Reshaping an antibody interface against a Salinivibrio nuclease domain

The target, from a Salinivibrio PD-(D/E)XK nuclease domain-containing protein: MSRQELVQQVEQTLIGLGFTENKSASVMCYRKNVSYPGLIQGQNSHAHFLVYAPRGTLQINVKFQQTSGTAIEKLAYCADDAETTEFDRYVVVCGGEQLLRNNCAINYLRSRQHRAPKLLPTTIDMLGHYLAPYLDPRAA

The starting antibody Fv: VH: QVQLKESGPGLVAPSQSLSITCTVSGFSLAGYNIHWVRQPPGKGLEWLGVIRVGSITNYNSALMSRLSINRDNSKSQVFLKLNSLQTDDTAIYYCARRKEGEGLGFGYWGQGTLVTVSA VL: DIQMTQSPASLSASVGETVTITCRASENDGIVLAWYQHKQGKSPQLLVYNIYQLAEGVPSRFSGSGSGTQFSLKINSLQPEDFGSYYCQHSAIYPKTFGGGTKLEIK

Predicted starting complex, target first:
Amino acid sequence: MSRQELVQQVEQTLIGLGFTENKSASVMCYRKNVSYPGLIQGQNSHAHFLVYAPRGTLQINVKFQQTSGTAIEKLAYCADDAETTEFDRYVVVCGGEQLLRNNCAINYLRSRQHRAPKLLPTTIDMLGHYLAPYLDPRAA
Amino acid sequence: QVQLKESGPGLVAPSQSLSITCTVSGFSLAGYNIHWVRQPPGKGLEWLGVIRVGSITNYNSALMSRLSINRDNSKSQVFLKLNSLQTDDTAIYYCARRKEGEGLGFGYWGQGTLVTVSA
Amino acid sequence: DIQMTQSPASLSASVGETVTITCRASENDGIVLAWYQHKQGKSPQLLVYNIYQLAEGVPSRFSGSGSGTQFSLKINSLQPEDFGSYYCQHSAIYPKTFGGGTKLEIK
Repeated sequence: MSRQELVQQVEQTLIGLGFTENKSASVMCYRKNVSYPGLIQGQNSHAHFLVYAPRGTLQINVKFQQTSGTAIEKLAYCADDAETTEFDRYVVVCGGEQLLRNNCAINYLRSRQHRAPKLLPTTIDMLGHYLAPYLDPRAA
Repeated sequence: QVQLKESGPGLVAPSQSLSITCTVSGFSLAGYNIHWVRQPPGKGLEWLGVIRVGSITNYNSALMSRLSINRDNSKSQVFLKLNSLQTDDTAIYYCARRKEGEGLGFGYWGQGTLVTVSA
Repeated sequence: DIQMTQSPASLSASVGETVTITCRASENDGIVLAWYQHKQGKSPQLLVYNIYQLAEGVPSRFSGSGSGTQFSLKINSLQPEDFGSYYCQHSAIYPKTFGGGTKLEIK
């Protein structure tokens, strides 16, 4: 599995939940590669997906590392970024053997949720479960 | 109940500095971004800047050299400072906050405070 | 920076009429548009967010629309309380630029 394949799986999950790609901000739409303010003035960050659900607007970022590398080091950035987000949720989809080993990436991100309450770490197989409450105005 | 209230000097001379305090209640300031907006007489709204969680700031580029925004979370206060005032800095100044579930615009506003820059 | 061009600058209408205010963005990137009502002596009030969605308590006679760089606020069956100024705002990235405003006056 590659990072690109994981991003495609996220998109297929959104489509399976009834979202449609649309550059407008219509409810039940999503956009890809969306800019939002970064941590340094004059620089923007980018979300892989911005999702307009009935109960809120969620950004989704994908983090993937199959072997040793720098993706683990970037999890601290995600937590700091999630602390300042103006979206309603900051979803991080973790993939690859290195990030998923012993639930290490998920556990690290969960340890940061007290400072970044909008942060929602997940795996691809649980993404649909975590998104479902946002689909129904009465789901809570 | 979420409330924001601006307090400022009213009248200030040109070339001096303007300081406005936004005092908030009904929420913990530490967890929220606070925006500043002004409206000159007879003109439209102008976004001035934001102080984000962690005291990260972003400013309107036209004002960036003169503007600073700071926060004191323990006092529930955000401060706007604008240096080197000109008469066209006369405006009603507002602080504002996003309302959860209502997008990226500002669902909560203070009452505004008029600042007049005049000799 | 994204600039928001709003038109008309002023508009006269009678109670019961339908009016449309438009807003054009200088770039088609990252646009999440909001609309505000601003009455003299009051704070601005959010009317529409995410281009189409009504803020809490806003009457259904208000509607937002648009795509690309062109956006509109429509007010059906104007009521006496609808007269005042209206602003669009680009809100997704900084600066959160406002349009120049539209003053809606009773005829």

Numbering runs sequentially along each chain, and antibody residues are marked heavy or light. At the outset, target E86 is surrounded by heavy H35, R98 and L104 and light Y94 and K96. The second heavy loop meets target G38, L39, Q41, E83 and T84, while the light chain reaches target S24, A25 and S35 to P37. Every structure here is a computer model, and every outcome is predicted from such models, not measured.

Problem: What does heavy G101Y + light K96R do to the starting design? The glycine backbone hydrogen-bonds to target D88, and the lysine forms a salt bridge with target E86.

Solution: The mutant shows a predicted gain and becomes the current lead. Heavy Y101 keeps the backbone bond, adds another to target R138 and rests against target D88, while light R96 preserves the salt bridge. Adding surface without losing polar contacts probably helps, though neither replacement is tested alone.

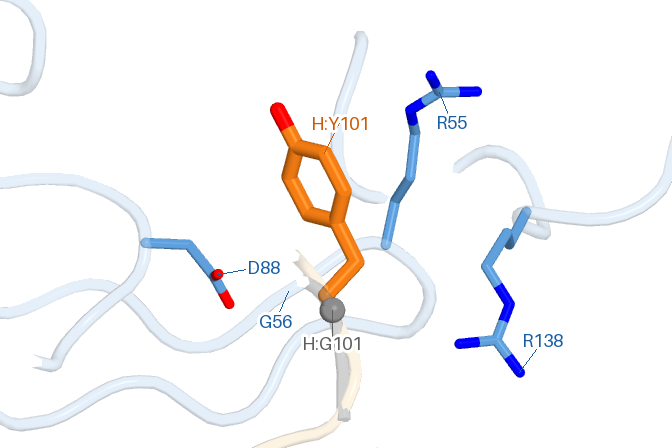
Heavy G101Y near target R55, D88 and R138, with the old residue gray, the new one orange and the target blue. Here and below, any dashes link polar atoms that lie close in one sampled model; only those that persist from model to model count as bonds in the text.

Problem: How does heavy R52M + heavy Y101R fare? The arginine hydrogen-bonds to target T84 and the backbone of target P37 and G38, and the tyrosine contacts target D88 and R138.

Solution: It is strongly disfavored by the calculation, which finds no reliable binding arrangement. Methionine cannot donate arginine's hydrogen bonds, a plausible cost, although the new charge at heavy 101 may also matter.

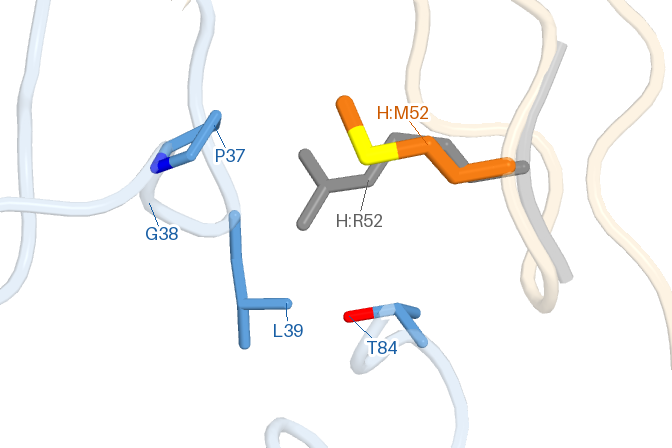
Heavy R52M, overlaid on the earlier pose, beside target P37, G38 and T84.

Problem: What follows from heavy N33A + light Y94N? The asparagine hydrogen-bonds to the backbone of target T84, while the tyrosine lies against target P37 and hydrogen-bonds to target E86.

Solution: This mutant outperforms the current lead in silico, and both replacements carry forward. Heavy A33 now touches target E86, and light N94 retains the hydrogen bond to it. The antibody shifts, with heavy R52 trading the backbone of target G38 for that of T84. Smaller side chains may let the loops settle differently around the glutamate.

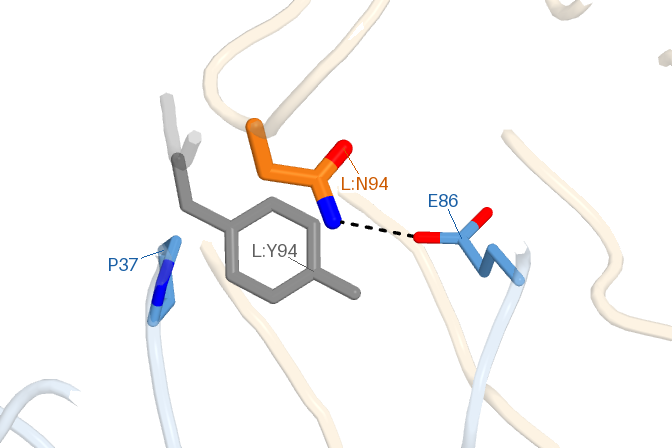
Light Y94N beside target P37 and E86.

Problem: Heavy I56 sits against target L39 and T84, whereas heavy E102 has no consistent partner. What happens with heavy I56G + heavy E102H?

Solution: A large predicted loss follows, and the antibody's placement becomes uncertain. Glycine removes a hydrophobic side chain and can loosen a loop, making it the likelier cause, but the histidine cannot be cleared.

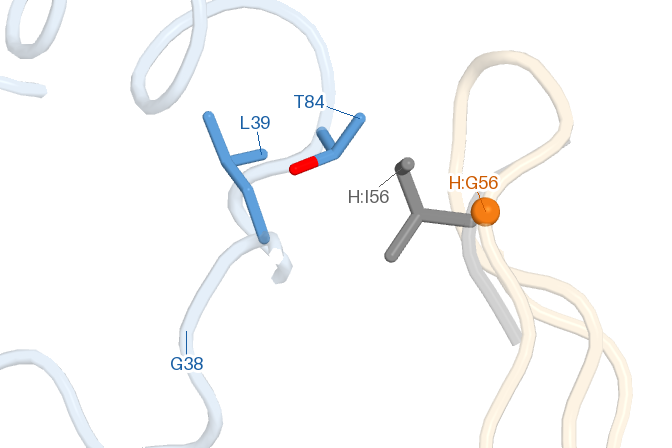
Heavy I56G beside target G38, L39 and T84.

Problem: What should we expect of heavy R52N + light D29Y? The arginine now hydrogen-bonds to target P37 and T84 and leans on target E86. The aspartate's backbone bonds to target R31.

Solution: The pair is predicted to be severely damaging, leaving no trustworthy contacts to inspect. Asparagine is polar but may be too short to reach arginine's partners. The tyrosine's share is unknown.

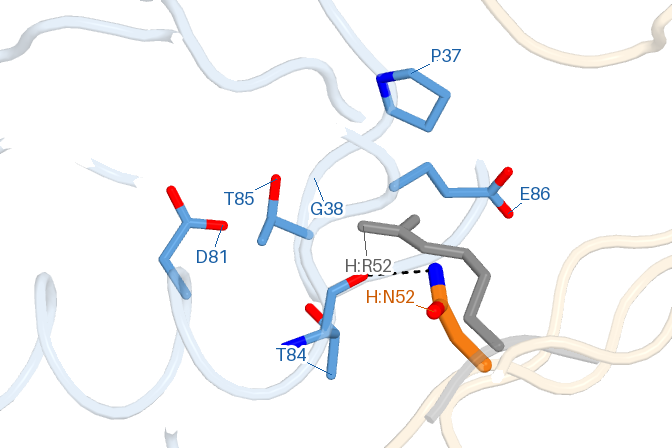
Heavy R52N among target P37, G38, T84 and E86.

Problem: In the current lead, heavy Y101 rests on target R55, and light V32 on target A25 and Y52. How does heavy Y101W + light V32I compare?

Solution: It underperforms by a wide margin in silico, and no convincing complex emerges. Both replacements keep their chemical class but add volume, so crowding at either site is possible.

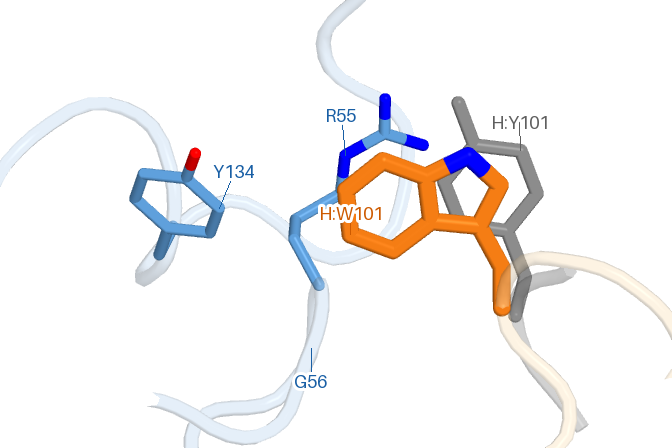
Heavy Y101W, superimposed on the earlier pose, near target R55, G56 and Y134.

Problem: What about heavy I56L + light G30A? The isoleucine contacts target L39 and T84, and the glycine only grazes target K23, A25, R31 and Y52.

Solution: The calculation heavily disfavors it and cannot place the antibody with confidence. Leucine's different branching may spoil the fit, or the light loop may need glycine's flexibility. The contacts alone do not explain so large an effect.

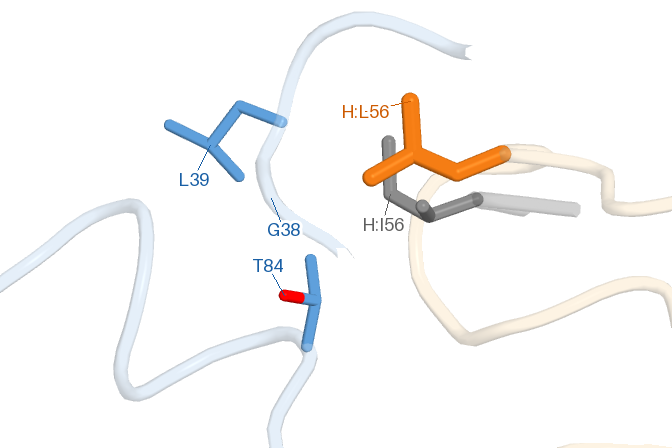
Heavy I56L next to target G38, L39 and T84.

Problem: Where does heavy Y101F + heavy L104D take us? The tyrosine touches target R55, and the leucine nestles against target T57 and F87.

Solution: The predicted loss is large, with no dependable pose. Phenylalanine removes only a hydroxyl, whereas aspartate brings a charge to a hydrophobic contact near acidic target E86 and D88. That makes aspartate the stronger suspect.

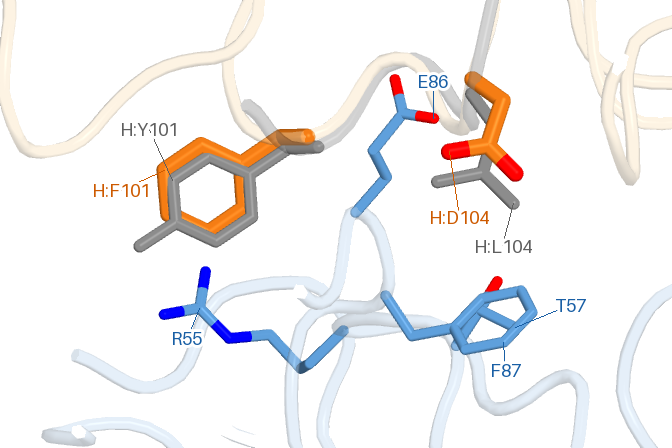
Heavy Y101F + heavy L104D, placed on the earlier pose, with target R55, T57, E86 and F87.

Problem: Light D29 bonds through its backbone to target R31, and light I31 brushes target K23, S24 and A25. What does light D29F + light I31H bring?

Solution: It underperforms the current lead in silico. The antibody adopts a different pose, in which light H31 hydrogen-bonds to target R31 and presses on it and target V34, while light F29 merely skims target S35. These contacts apparently do not repay the rearrangement.

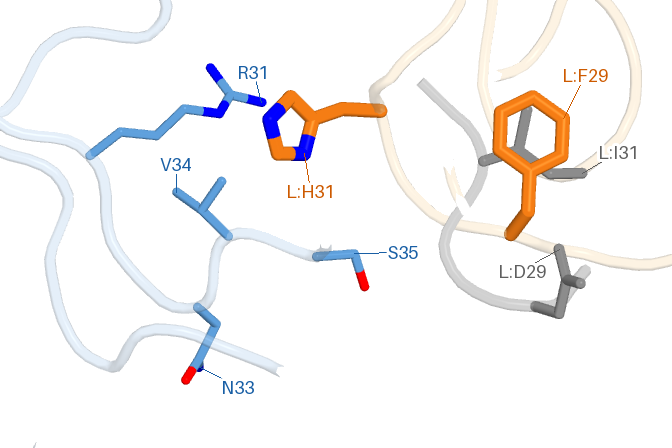
Light D29F + light I31H near target R31, V34 and S35, with the old antibody overlaid on the new pose.

Problem: How is heavy H35R + heavy Y101E received? The histidine hydrogen-bonds to target E86, and the tyrosine lies along target R55.

Solution: It is predicted to be highly damaging, and the binding geometry is unresolved. Both new charges look complementary on paper, but salt bridges also need room and alignment. Arginine may overfill the space around target E86, where light R96 already sits.

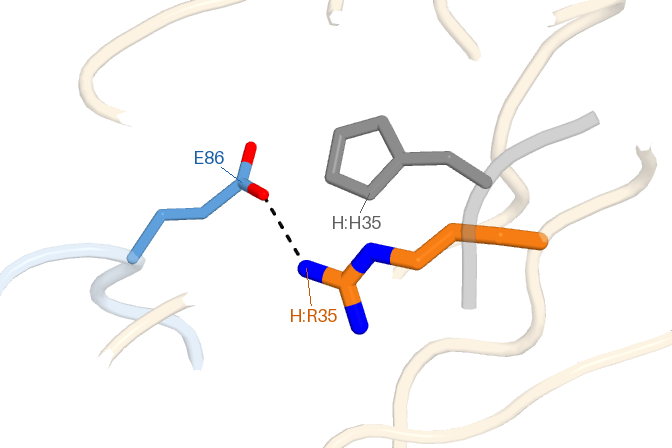
Heavy H35R beside target E86.

Problem: Heavy R98 forms a salt bridge with target D88, and heavy Y101 meets target R55. What is the effect of heavy R98Y + heavy Y101S?

Solution: The result is a steep predicted loss, without a credible docking arrangement. One replacement removes a charge pair and the other an aromatic surface, and either could be responsible.

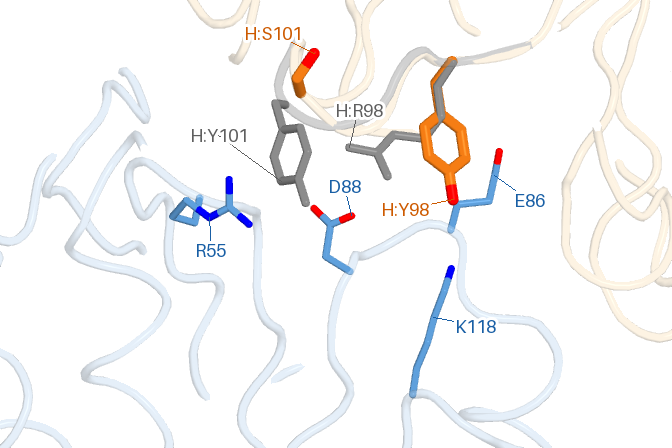
Heavy R98Y + heavy Y101S, overlaid on the earlier pose, with target R55, E86, D88 and K118.

Problem: What comes of heavy I56W + light Y52R? The isoleucine touches target L39 and T84, and the tyrosine covers target S26.

Solution: The mutant falls far below the current lead in silico, and its contacts cannot be read reliably. Tryptophan may be too bulky. Smaller, equal-sized and larger residues at heavy 56 have all accompanied losses, suggesting that shape matters, though each comes with a second replacement.

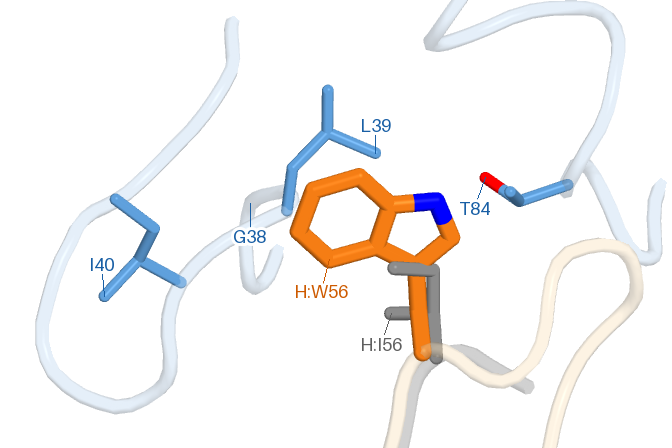
Heavy I56W among target G38, L39, I40 and T84.

Problem: Light Y52 contacts target S26, and light N94 hydrogen-bonds to target E86. How does light Y52M + light N94D turn out?

Solution: It is sharply disfavored by the calculation, with no well-defined complex. Aspartate puts a negative charge where a hydrogen-bond donor faces the glutamate, so repulsion is likely. Losing the ring at light 52 may add to the cost.

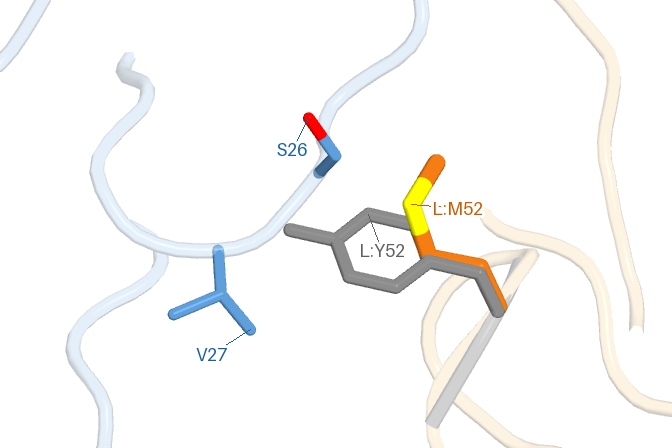
Light Y52M, superimposed on the earlier pose, beside target S26 and V27.

Problem: What of heavy A33Y + heavy Y101Q? The alanine abuts target E86, and the tyrosine target R55.

Solution: A large loss is predicted, and the pose is left in doubt. A ring may not fit where alanine does. Every mutant that replaces heavy Y101 also fares badly, though that replacement is never isolated.

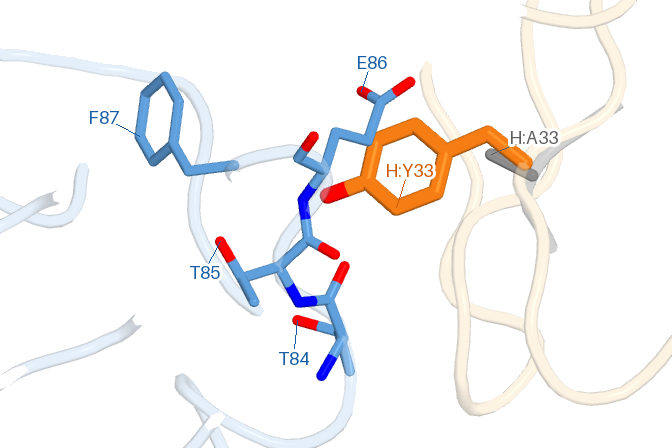
Heavy A33Y, placed on the earlier pose, near target T84, E86 and F87.

Problem: Light A92 scarcely reaches target Y52 and F87, and light N94 hydrogen-bonds to target E86. What does light A92I + light N94Y do?

Solution: It is predicted to be advantageous and becomes the current lead. Light I92 fits against target Y36 and F87, while the restored light Y94 regains target P37 and still bonds to target E86. As the pose shifts, heavy R52 returns from the backbone of target T84 to that of G38, and heavy R98 gains a bond to the backbone of target E86. Fuller hydrophobic packing is a reasonable explanation, but the credit cannot be divided.

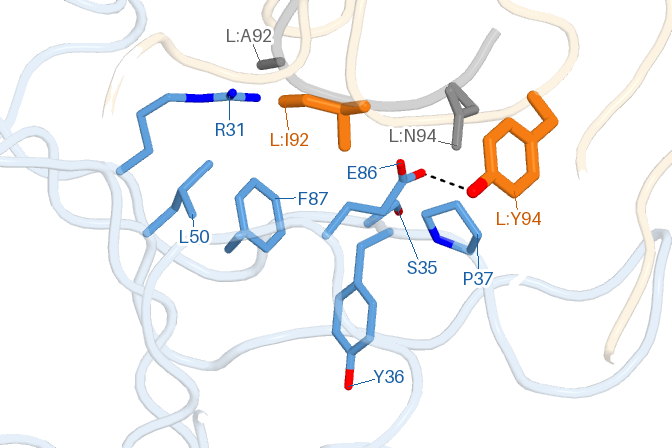
Light A92I + light N94Y with target Y36, P37, E86 and F87.

This last mutant is the best overall, with a confidently modelled interface and a large predicted gain over the start. It carries heavy N33A + heavy G101Y + light A92I + light K96R, with light 94 back at its original tyrosine.

Its sequence: VH: QVQLKESGPGLVAPSQSLSITCTVSGFSLAGYAIHWVRQPPGKGLEWLGVIRVGSITNYNSALMSRLSINRDNSKSQVFLKLNSLQTDDTAIYYCARRKEYEGLGFGYWGQGTLVTVSA VL: DIQMTQSPASLSASVGETVTITCRASENDGIVLAWYQHKQGKSPQLLVYNIYQLAEGVPSRFSGSGSGTQFSLKINSLQPEDFGSYYCQHSIIYPRTFGGGTKLEIK

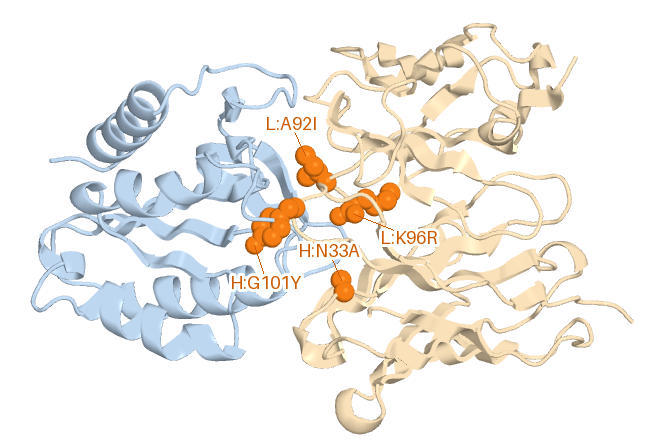
The final complex, with the target pale blue, the antibody pale orange and side chains that differ from the start as orange spheres.

What, then, does this target want? The predictions favor hydrogen-bond donors and well-placed positive charges around its acidic loop: heavy H35 and light R96 at target E86, and heavy R98 at target D88. A neutral donor suits light 94, where tyrosine and asparagine each appear in a gain, and a small residue suits heavy 33. Heavy R52 supplies a long donor that reaches the target backbone.

Around this polar core, the favored design places heavy I56 on target L39, heavy L104 and light I92 on target F87, heavy Y101 against target R55 and D88, and light Y52 over target S24 to S26. Because replacements come in pairs, each preference remains an inference. The predictions argue against new acidic residues near target E86, extra bulk at heavy 33 or 35, removing the arginines at heavy 52 and 98, and assuming that a similar side chain will fit equally well.